# Pairing a minibinder with a DUF2294 protein

The surface covered here is an exposed β-strand, a largely hydrophobic sheet face on one side of it, and a helix on the other. It belongs to a DUF2294 family protein from Thermoleophilia, and the binder is a 72-residue miniprotein. All structures and outcomes are computed predictions, which real binding may not follow.

Target sequence: MQGADVPLEGPDLTEAISAAMIALYARVYDHDRTSAITYINEDVVVCILKDILTSEETRLVAEGLHGAVIDKRVAFQTETEDEFTAAIERLTQRRVVAFMSANQTSPGIASELFFLEPRDPAEPAVSALVDV

Starting binder: MSYIQIQMWVKDPDKVKEYIKEFLRSNGPYFSFDNPDEADIDLEKDEEEGIIYITIEYDGKKIKVVVPFINS

Backbone model:
């Protein structure tokens, strides 16, 4: 019977990040077809989201009104920036030092990219060896 | 024609170019950045607004990035 604070790692971590990003996108845009995949390379977390546009946004893009879609997405990013970084910090147990949010309207793909604070050499890599 | 808008938050503005290069490398397959090392990155810092404006020129395309920063 182990505590709930065991850090996630590997595929469990990337799956949890993808789920958190999907949930954030679904809540704000009321759009449940968004999918995500997450990669972690040392200090960089990359989450690619596909199928991000609602039916209305898809029509606007087809009419050439990319700017209207982008302006709405930028406003969302500004309002929810803290929620995105907080989710990553909670799941990775690391500080976020930079955050990039990219939106493309055709095809409808987004990227949430997080740069984590590099690991401190004084922090042991094997925390399970910490005595009780 | 595709249109990409990037918004960026950064604690250390001196690292912005490094972060942009990593973005181009990591997102290449999804955003068609085939040769990210060839990208020309130009920065213009507006101290009055507290914003760095970045233009990335790559393969005849222009991508604009807006980076708010806190003057410290």
């Amino acid at each position: 019977m182990q505590g709930a604070d065991v850090p996630l790692e590997g595929p469990d971590l990337t799956e949890a990040i993808s789920a958190a990003m999907i949930a954030l996108y679904a809540r704000v845009y009321d759009h449940d077809r968004t999918s995500a995949i997450t990669y972690i390379n040392e200090d960089v977390v990359v989450c690619i989201l596909k199928d991000i546009l609602t039916s209305e946004e898809t029509r606007l893009v087809a009419e050439g009104l990319h700017g209207a879609v982008i302006d709405k997405r930028v406003a969302f990013q500004t309002e929810t920036e803290d929620e995105f970084t907080a989710a990553i910090e909670r799941l990775t147990q690391r500080r976020v030092v930079a955050f990039m949010s990219a939106n493309q309207t055709s095809p409808g793909i987004a990227s949430e990219l997080f740069f984590l604070e590099p690991r401190d050499p004084a922090e042991p890599a094997v925390s399970a060896l910490v005595d009780v | 024609m595709s249109y990409i808008q990037i918004q960026m938050w950064v604690k250390d503005p001196d690292k912005v170019k490094e972060y942009i290069k990593e973005f181009l490398r990591s997102n290449g397959p999804y955003f068609s950045f085939d040769n990210p090392d060839e990208a020309d990155i130009d920065l213009e810092k507006d101290e009055e607004e507290g914003i760095i404006y970045i233009t990335i020129e790559y393969d005849g395309k222009k991508i604009k990035v807006v980076v708010p920063f806190i003057n410290s």

The binder's first strand pairs with the target's strand from V97 to T105, and its first helix lies across the sheet. Each mutant is made from, and compared with, the incumbent, the best design so far. Changes are always in the binder, and the residues they touch are the target's.

## The middle of the paired strand

What follows from M8Y, W9D and N27D together? Binder M8 rests on target M100, W9 covers E81 and V97 to F99, and N27 hydrogen-bonds to S111.

The calculation strongly disfavors this mutant and finds no reliable pose. Aspartate in place of tryptophan removes a broad surface and may repel target E81, though the other changes could contribute.

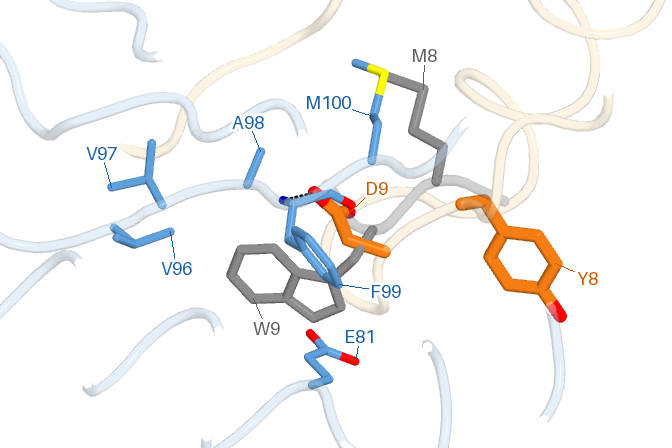
W9D and M8Y near target E81, F99 and M100, with old side chains gray, new ones orange and target residues blue. Dashes in these pictures mark polar contacts in a single prediction; some don't hold up in repeat predictions, and the text doesn't count them.

How does W9Y fare with M1L and Y30Q? Besides W9, this alters M1, which grazes target H66, and Y30, which hydrogen-bonds to Y39 and touches I48 and K50.

A large loss of affinity is expected, and the binder cannot be placed with confidence. Shrinking one aromatic side chain and removing another plausibly weakens separate parts of the interface.

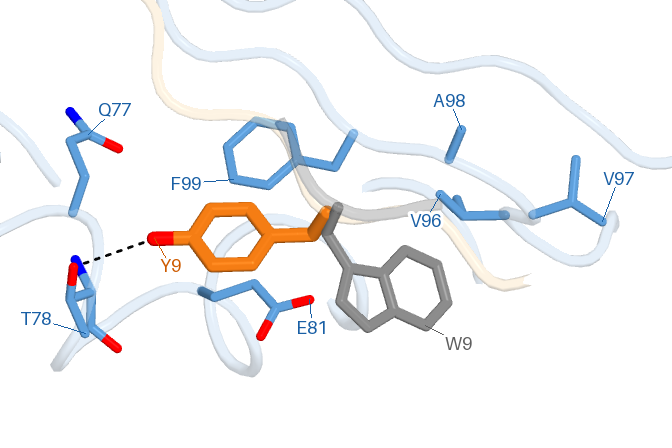
W9Y beside target T78, E81 and F99.

What about M8L, at the contact with target M100, plus T55I, which has no lasting target contact?

The pair is disfavored. L8 still meets M100, but binder Y3 loses its backbone pairing with T105. Branched leucine may fit less easily than flexible methionine and shift the strand.

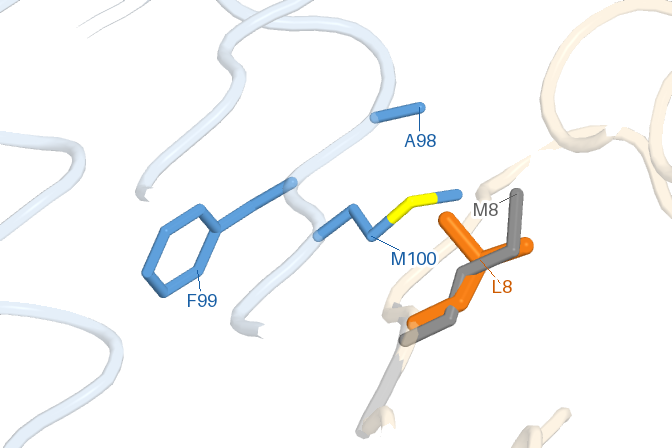
M8L next to target A98, F99 and M100.

What happens with W9F and V10F, where W9 lies against target E81 and F99, and V10 against A98?

Predicted affinity falls steeply, with no dependable pose. Phenylalanine offers less surface than tryptophan at position 9 and may crowd the space valine occupies at 10.

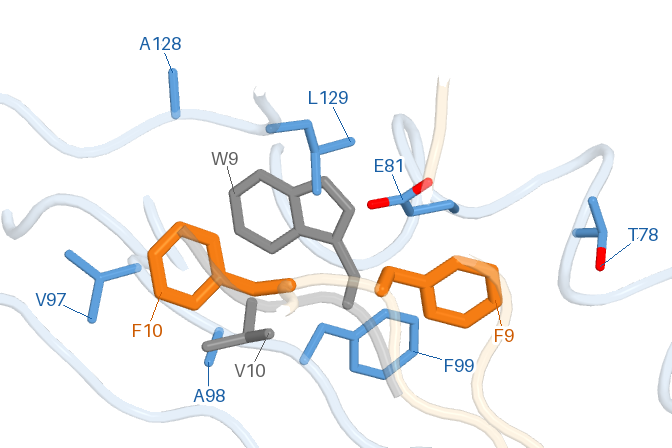
W9F and V10F near target E81, A98 and F99.

## Along the target's helix

Binder Q5 touches target I70 and V74 and pairs with the backbone of N103, while P68 makes no regular contact. What do Q5N and P68R do?

The calculation strongly favors them, and this mutant becomes the incumbent. N5 keeps the old contacts and adds a hydrogen bond to Q77, while R68 only brushes T78. Binder Q7 trades its bond to T78 for contact with Q77, Y3 gains another bond to T105, and I4 reaches A102. The shorter amide probably sits better between strand and helix, although replacing proline may also help.

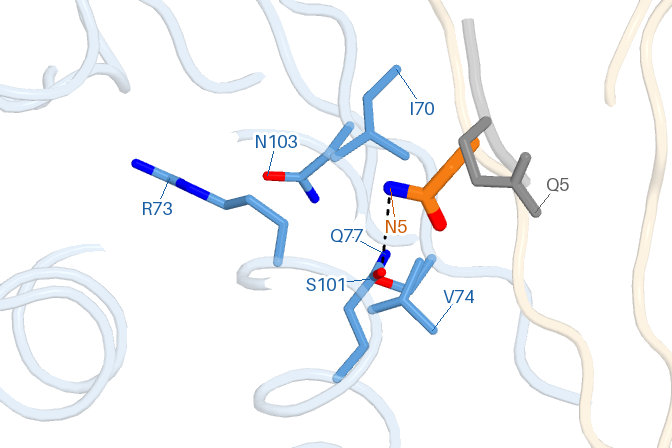
Q5N among target I70, V74, Q77 and N103.

How do I6V, E18P and I70L compare? Binder I6 rests on target A102, E18 makes no lasting contact, and the binder's own I70 skims E81 and V96 to A98.

They are expected to enhance affinity, and all are carried forward. L70 settles against V96 and V97, while V6 touches the target only lightly and P18 stays clear. Leucine's better fit on these hydrophobic residues is a likely reason, but it is not tested alone.

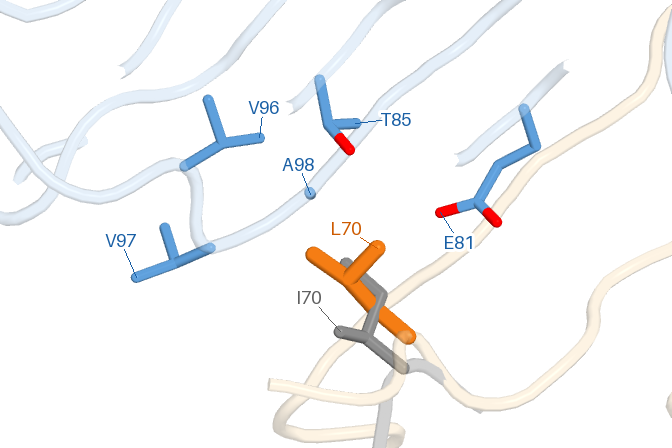
Binder I70L near target E81, V96 and V97.

Binder Q7 lies against target V74 and Q77, and D37 is off the interface. What is the effect of Q7Y with D37F?

This mutant is heavily disfavored. Y7 keeps its backbone pairing with S101 but leaves the helix, and binder N5 and W9 both lose Q77. The ring seems too bulky for this spot. F37 finds no target partner.

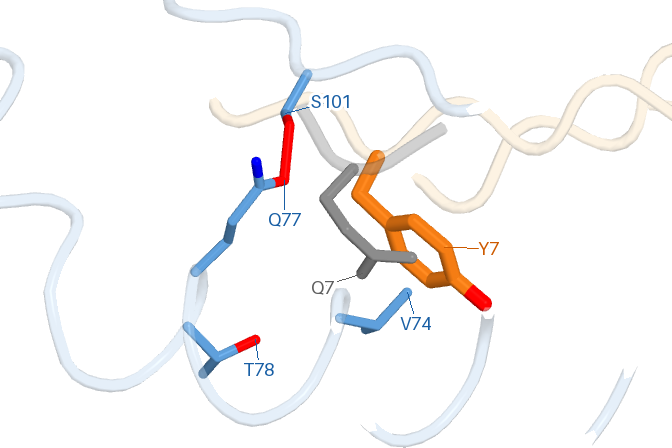
Q7Y beside target V74, Q77 and S101.

What comes of I4M, N5E, Y30R and L70I? Binder I4 touches target A102 and Q104, N5 bonds to Q77, Y30 bonds to Y39, and L70 meets V96 and V97.

Affinity is expected to drop sharply. M4 keeps its contacts, but E5 loses Q77 and brings negative charge near target D71. R30 loses the Y39 bond, position 70 loosens, and binder Y3 lets go of H66 and T105. Charge repulsion is one plausible cause among several.

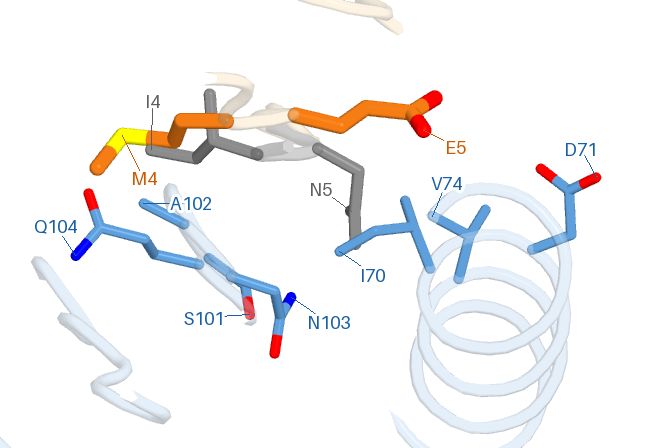
N5E and I4M near target D71, V74 and Q104.

## The sheet face and the binder's N-terminus

In the binder's helix, Y19 covers target A98 and F115, and F23 covers M100, A102 and L113. What do Y19G and F23R bring?

The calculation disfavors them by a wide margin and yields no trustworthy pose. Glycine probably leaves a cavity and weakens the helix, while arginine would put charge on a hydrophobic patch.

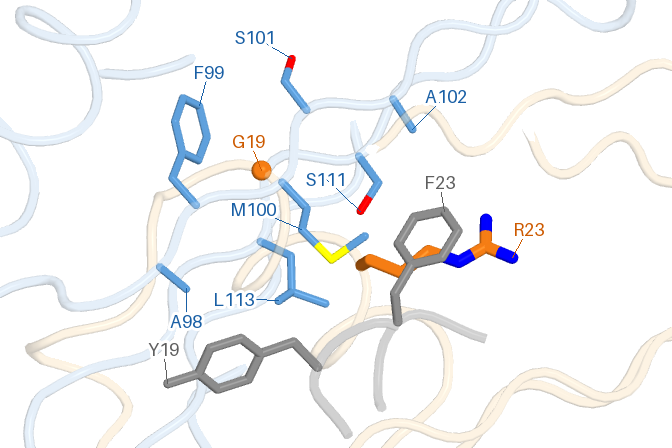
F23R and Y19G overlaid on the incumbent's pose, near target A98, M100 and L113.

Binder S2 bonds to the backbone of target S106, and Y3 touches H66 and I70 while bonding to T105. How do S2N and Y3G fare?

Predicted affinity is essentially unchanged, so the incumbent stays. N2 retains the S106 bond and adds contact with that residue. G3 loses the ring contacts but keeps the bonds to T105, suggesting that the backbone does much of the work here.

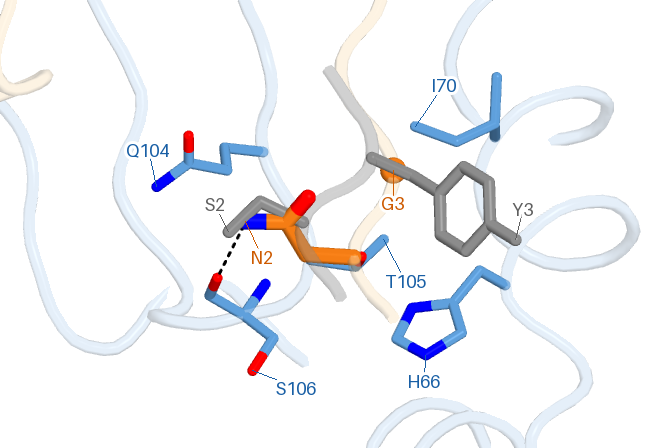
Y3G and S2N near target H66, T105 and S106.

What results from N5L, N27L and F31Q? Binder N5 and N27 hydrogen-bond to target Q77 and S111, respectively, and F31 sits against Q104 and I109 to S111.

A major reduction in affinity is expected, with no well-defined pose. Leucine cannot make either side-chain hydrogen bond, and glutamine lacks phenylalanine's flat surface, so any of the changes could be responsible.

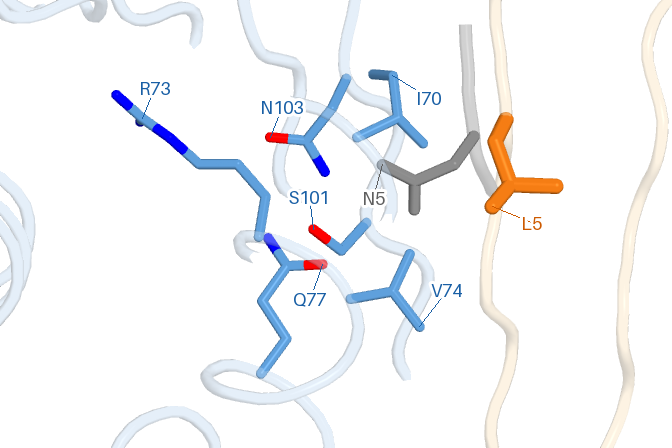
N5L among target I70, V74 and Q77.

And M1S, S2N, M8A and N71K? Binder M1 brushes target H66, S2 bonds to S106, M8 rests on M100, and N71 has no steady partner.

This combination is favored and becomes the incumbent. S1, N2 and K71 make no lasting contacts. A8 still touches M100, binder I20 now reaches it too, and V6 settles on A102. A smaller residue at 8 may let the binder's helix approach the sheet, though M8A is not isolated.

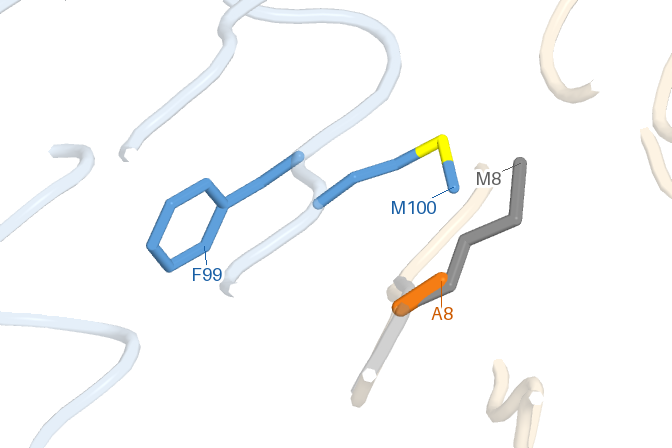
M8A beside target F99 and M100.

## Along the length of the paired strand

With binder A8 on target M100 and L70 on V96 and V97, what do A8R and L70A do?

They are strongly disfavored. R8 spreads over F99 to S101, A70 loses the target, and binder W9 gains contact with V96 to A98 while N5 and Q7 lose Q77. Arginine's bulk and charge may displace the strand just as alanine removes support near its end.

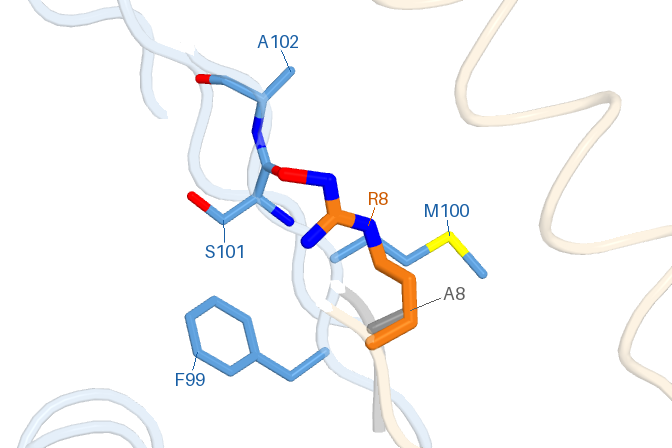
A8R against target F99, M100 and S101.

How does Y3G do with S26L and P29D? Binder Y3 touches target H66, the backbone of S26 bonds to Y39, and P29 makes no regular contact.

The mutant is expected to reduce affinity. G3 keeps the T105 bonds, D29 stays clear, and L26 reaches V44 and V46 but loses the Y39 bond. Binder W9 moves from Q77, T78 and F99 toward V96 to A98. Since Y3G was tolerated earlier, the helix changes are the likelier cause.

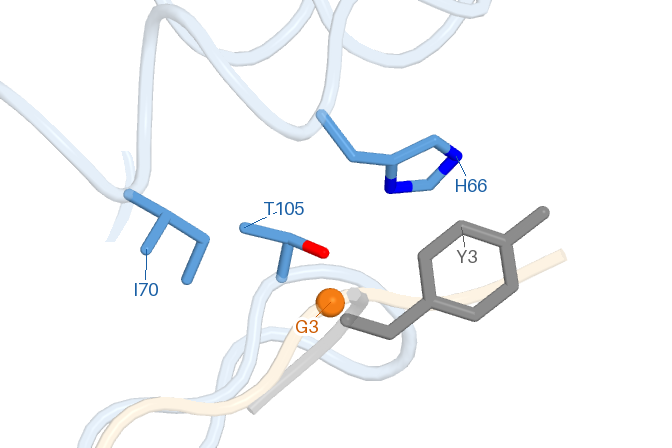
Y3G near target H66, I70 and T105.

What if Y3G, at the H66 contact, is paired with W9F? Binder W9 now touches target Q77, T78, E81 and F99.

The calculation disfavors the pair. G3 loses H66 and F9 falls short of Q77, although binder L70 and K71 gain contact with E81. The smaller ring probably bridges strand and helix less fully.

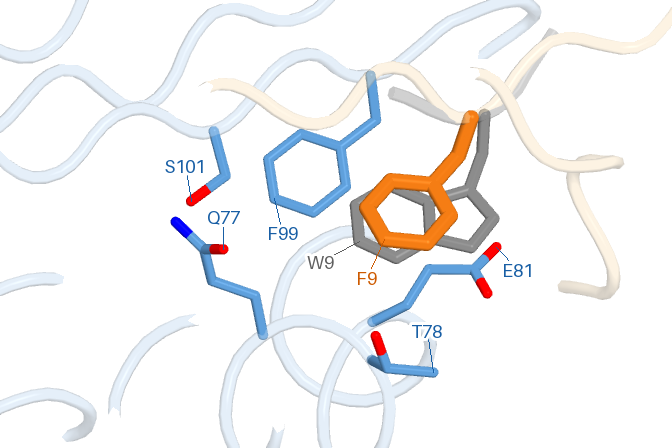
W9F among target Q77, T78, E81 and F99.

How does W9F, at that same site, fare with I56V, which lies away from the target?

Affinity is again expected to fall. F9 misses Q77 and V56 touches no target residue. Binder N5 gains hydrogen bonds, but Q7 loses V74 and Q77, and V6 loses A102. The repeated result points toward the ring change, though I56V might disturb the binder's fold.

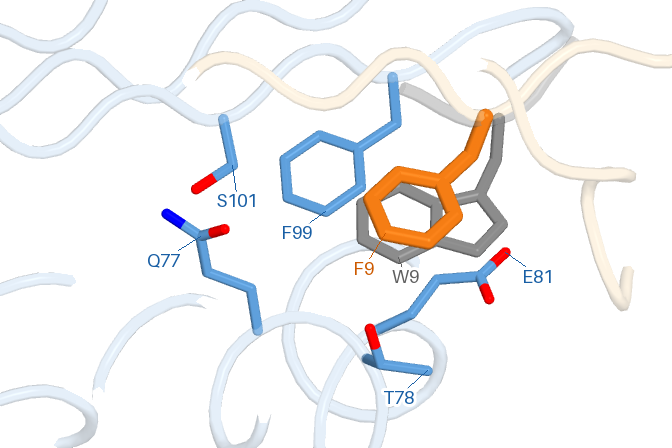
W9F beside target Q77, E81 and F99.

## The binder's helix and its neighbors

What is the effect of I4T, Y19F, F23K and L70A? Binder I4 touches target Q104, Y19 covers A98 and F115, F23 covers M100, A102 and L113, and L70 meets V96 and V97.

The mutant is severely disfavored, and its placement is uncertain. Lysine at 23, like arginine before, would bury a charge, but the accompanying changes prevent a firm attribution.

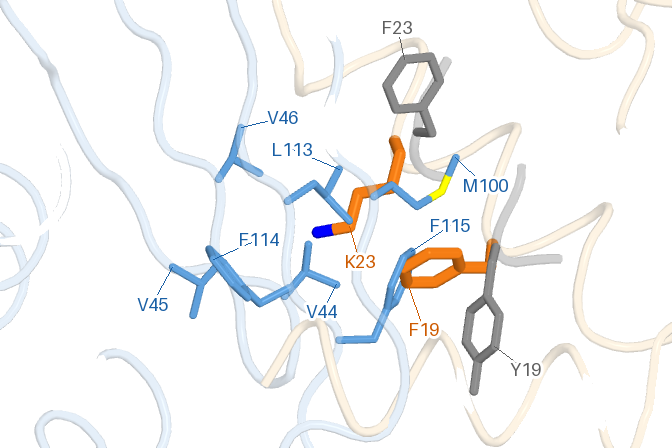
F23K and Y19F superimposed on the incumbent's pose, near target M100, L113 and F115.

Binder E22 lies on target V44 and F115, while Y30 bonds to Y39 and touches I48. What do E22H and Y30R yield?

A large drop in affinity is predicted. H22 keeps the same partners, whereas R30 holds I48 but loses Y39. Binder W9 loses T78 and F31 loses A110, though Q7 gains hydrogen bonds to the target's helix. Losing the tyrosine seems the likelier cause, since all its replacements appear in strongly disfavored mutants.

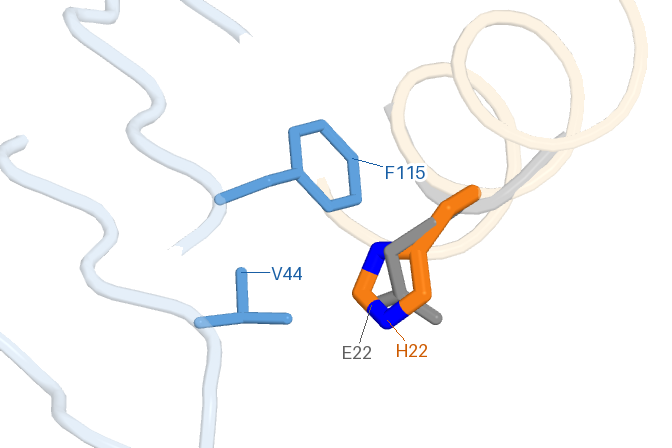
E22H against target V44 and F115.

What about A8L, W9F and S26L, where A8 meets target M100, W9 spans Q77, T78, E81 and F99, and S26 bonds to Y39?

The calculation disfavors this set. L8 keeps M100, F9 misses Q77, and L26 exchanges Y39 for V44 and V46. Binder N5 and Q7 gain hydrogen bonds, but V6 loses A102. Added bulk at 8 and 26 may hold the binder off the sheet, compounding the smaller ring.

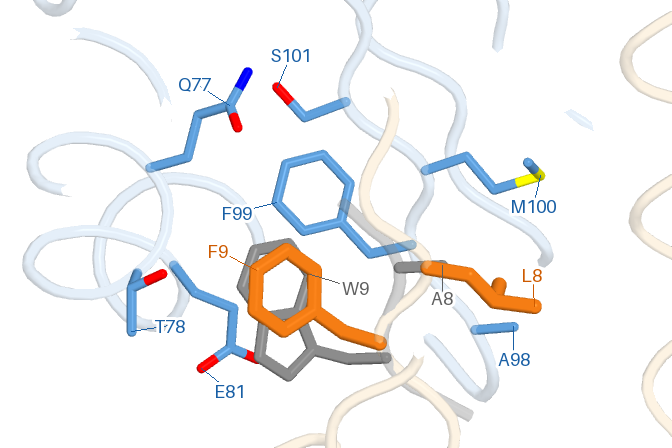
W9F and A8L near target Q77, F99 and M100.

## What this target wants

The best design carries M1S, S2N, Q5N, I6V, M8A, E18P, P68R, I70L and N71K. The calculation strongly favors it over the start and models its interface with confidence.

Final binder: SNYINVQAWVKDPDKVKPYIKEFLRSNGPYFSFDNPDEADIDLEKDEEEGIIYITIEYDGKKIKVVVRFLKS

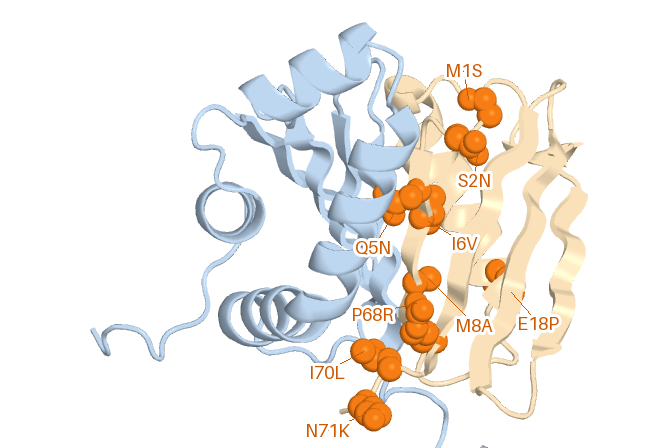
The final complex, with the target pale blue, the binder pale orange and side chains that differ from the start as orange spheres.

The predictions favor a binder strand whose backbone pairs with target V97 to T105. Toward the target's helix, they favor neutral amides at binder positions 5 and 7, near Q77, and tryptophan at 9. Toward the sheet, they favor small residues at 6 and 8, with leucine at 70 covering V96 and V97. The side chain at 3 appears less important than its backbone.

On the binder's helix, the favored pattern is aromatic Y19, F23 and F31 over the sheet, I20 beside target M100, N27 bonding to S111, and Y30 bonding to Y39.

The predictions argue against negative charge near target D71 or E81, positive charge at binder positions 8, 23 or 30, added bulk at 7, 8, 10 or 26, and a smaller ring at 9. Because every mutant combines changes, these preferences are inferences from the overall pattern.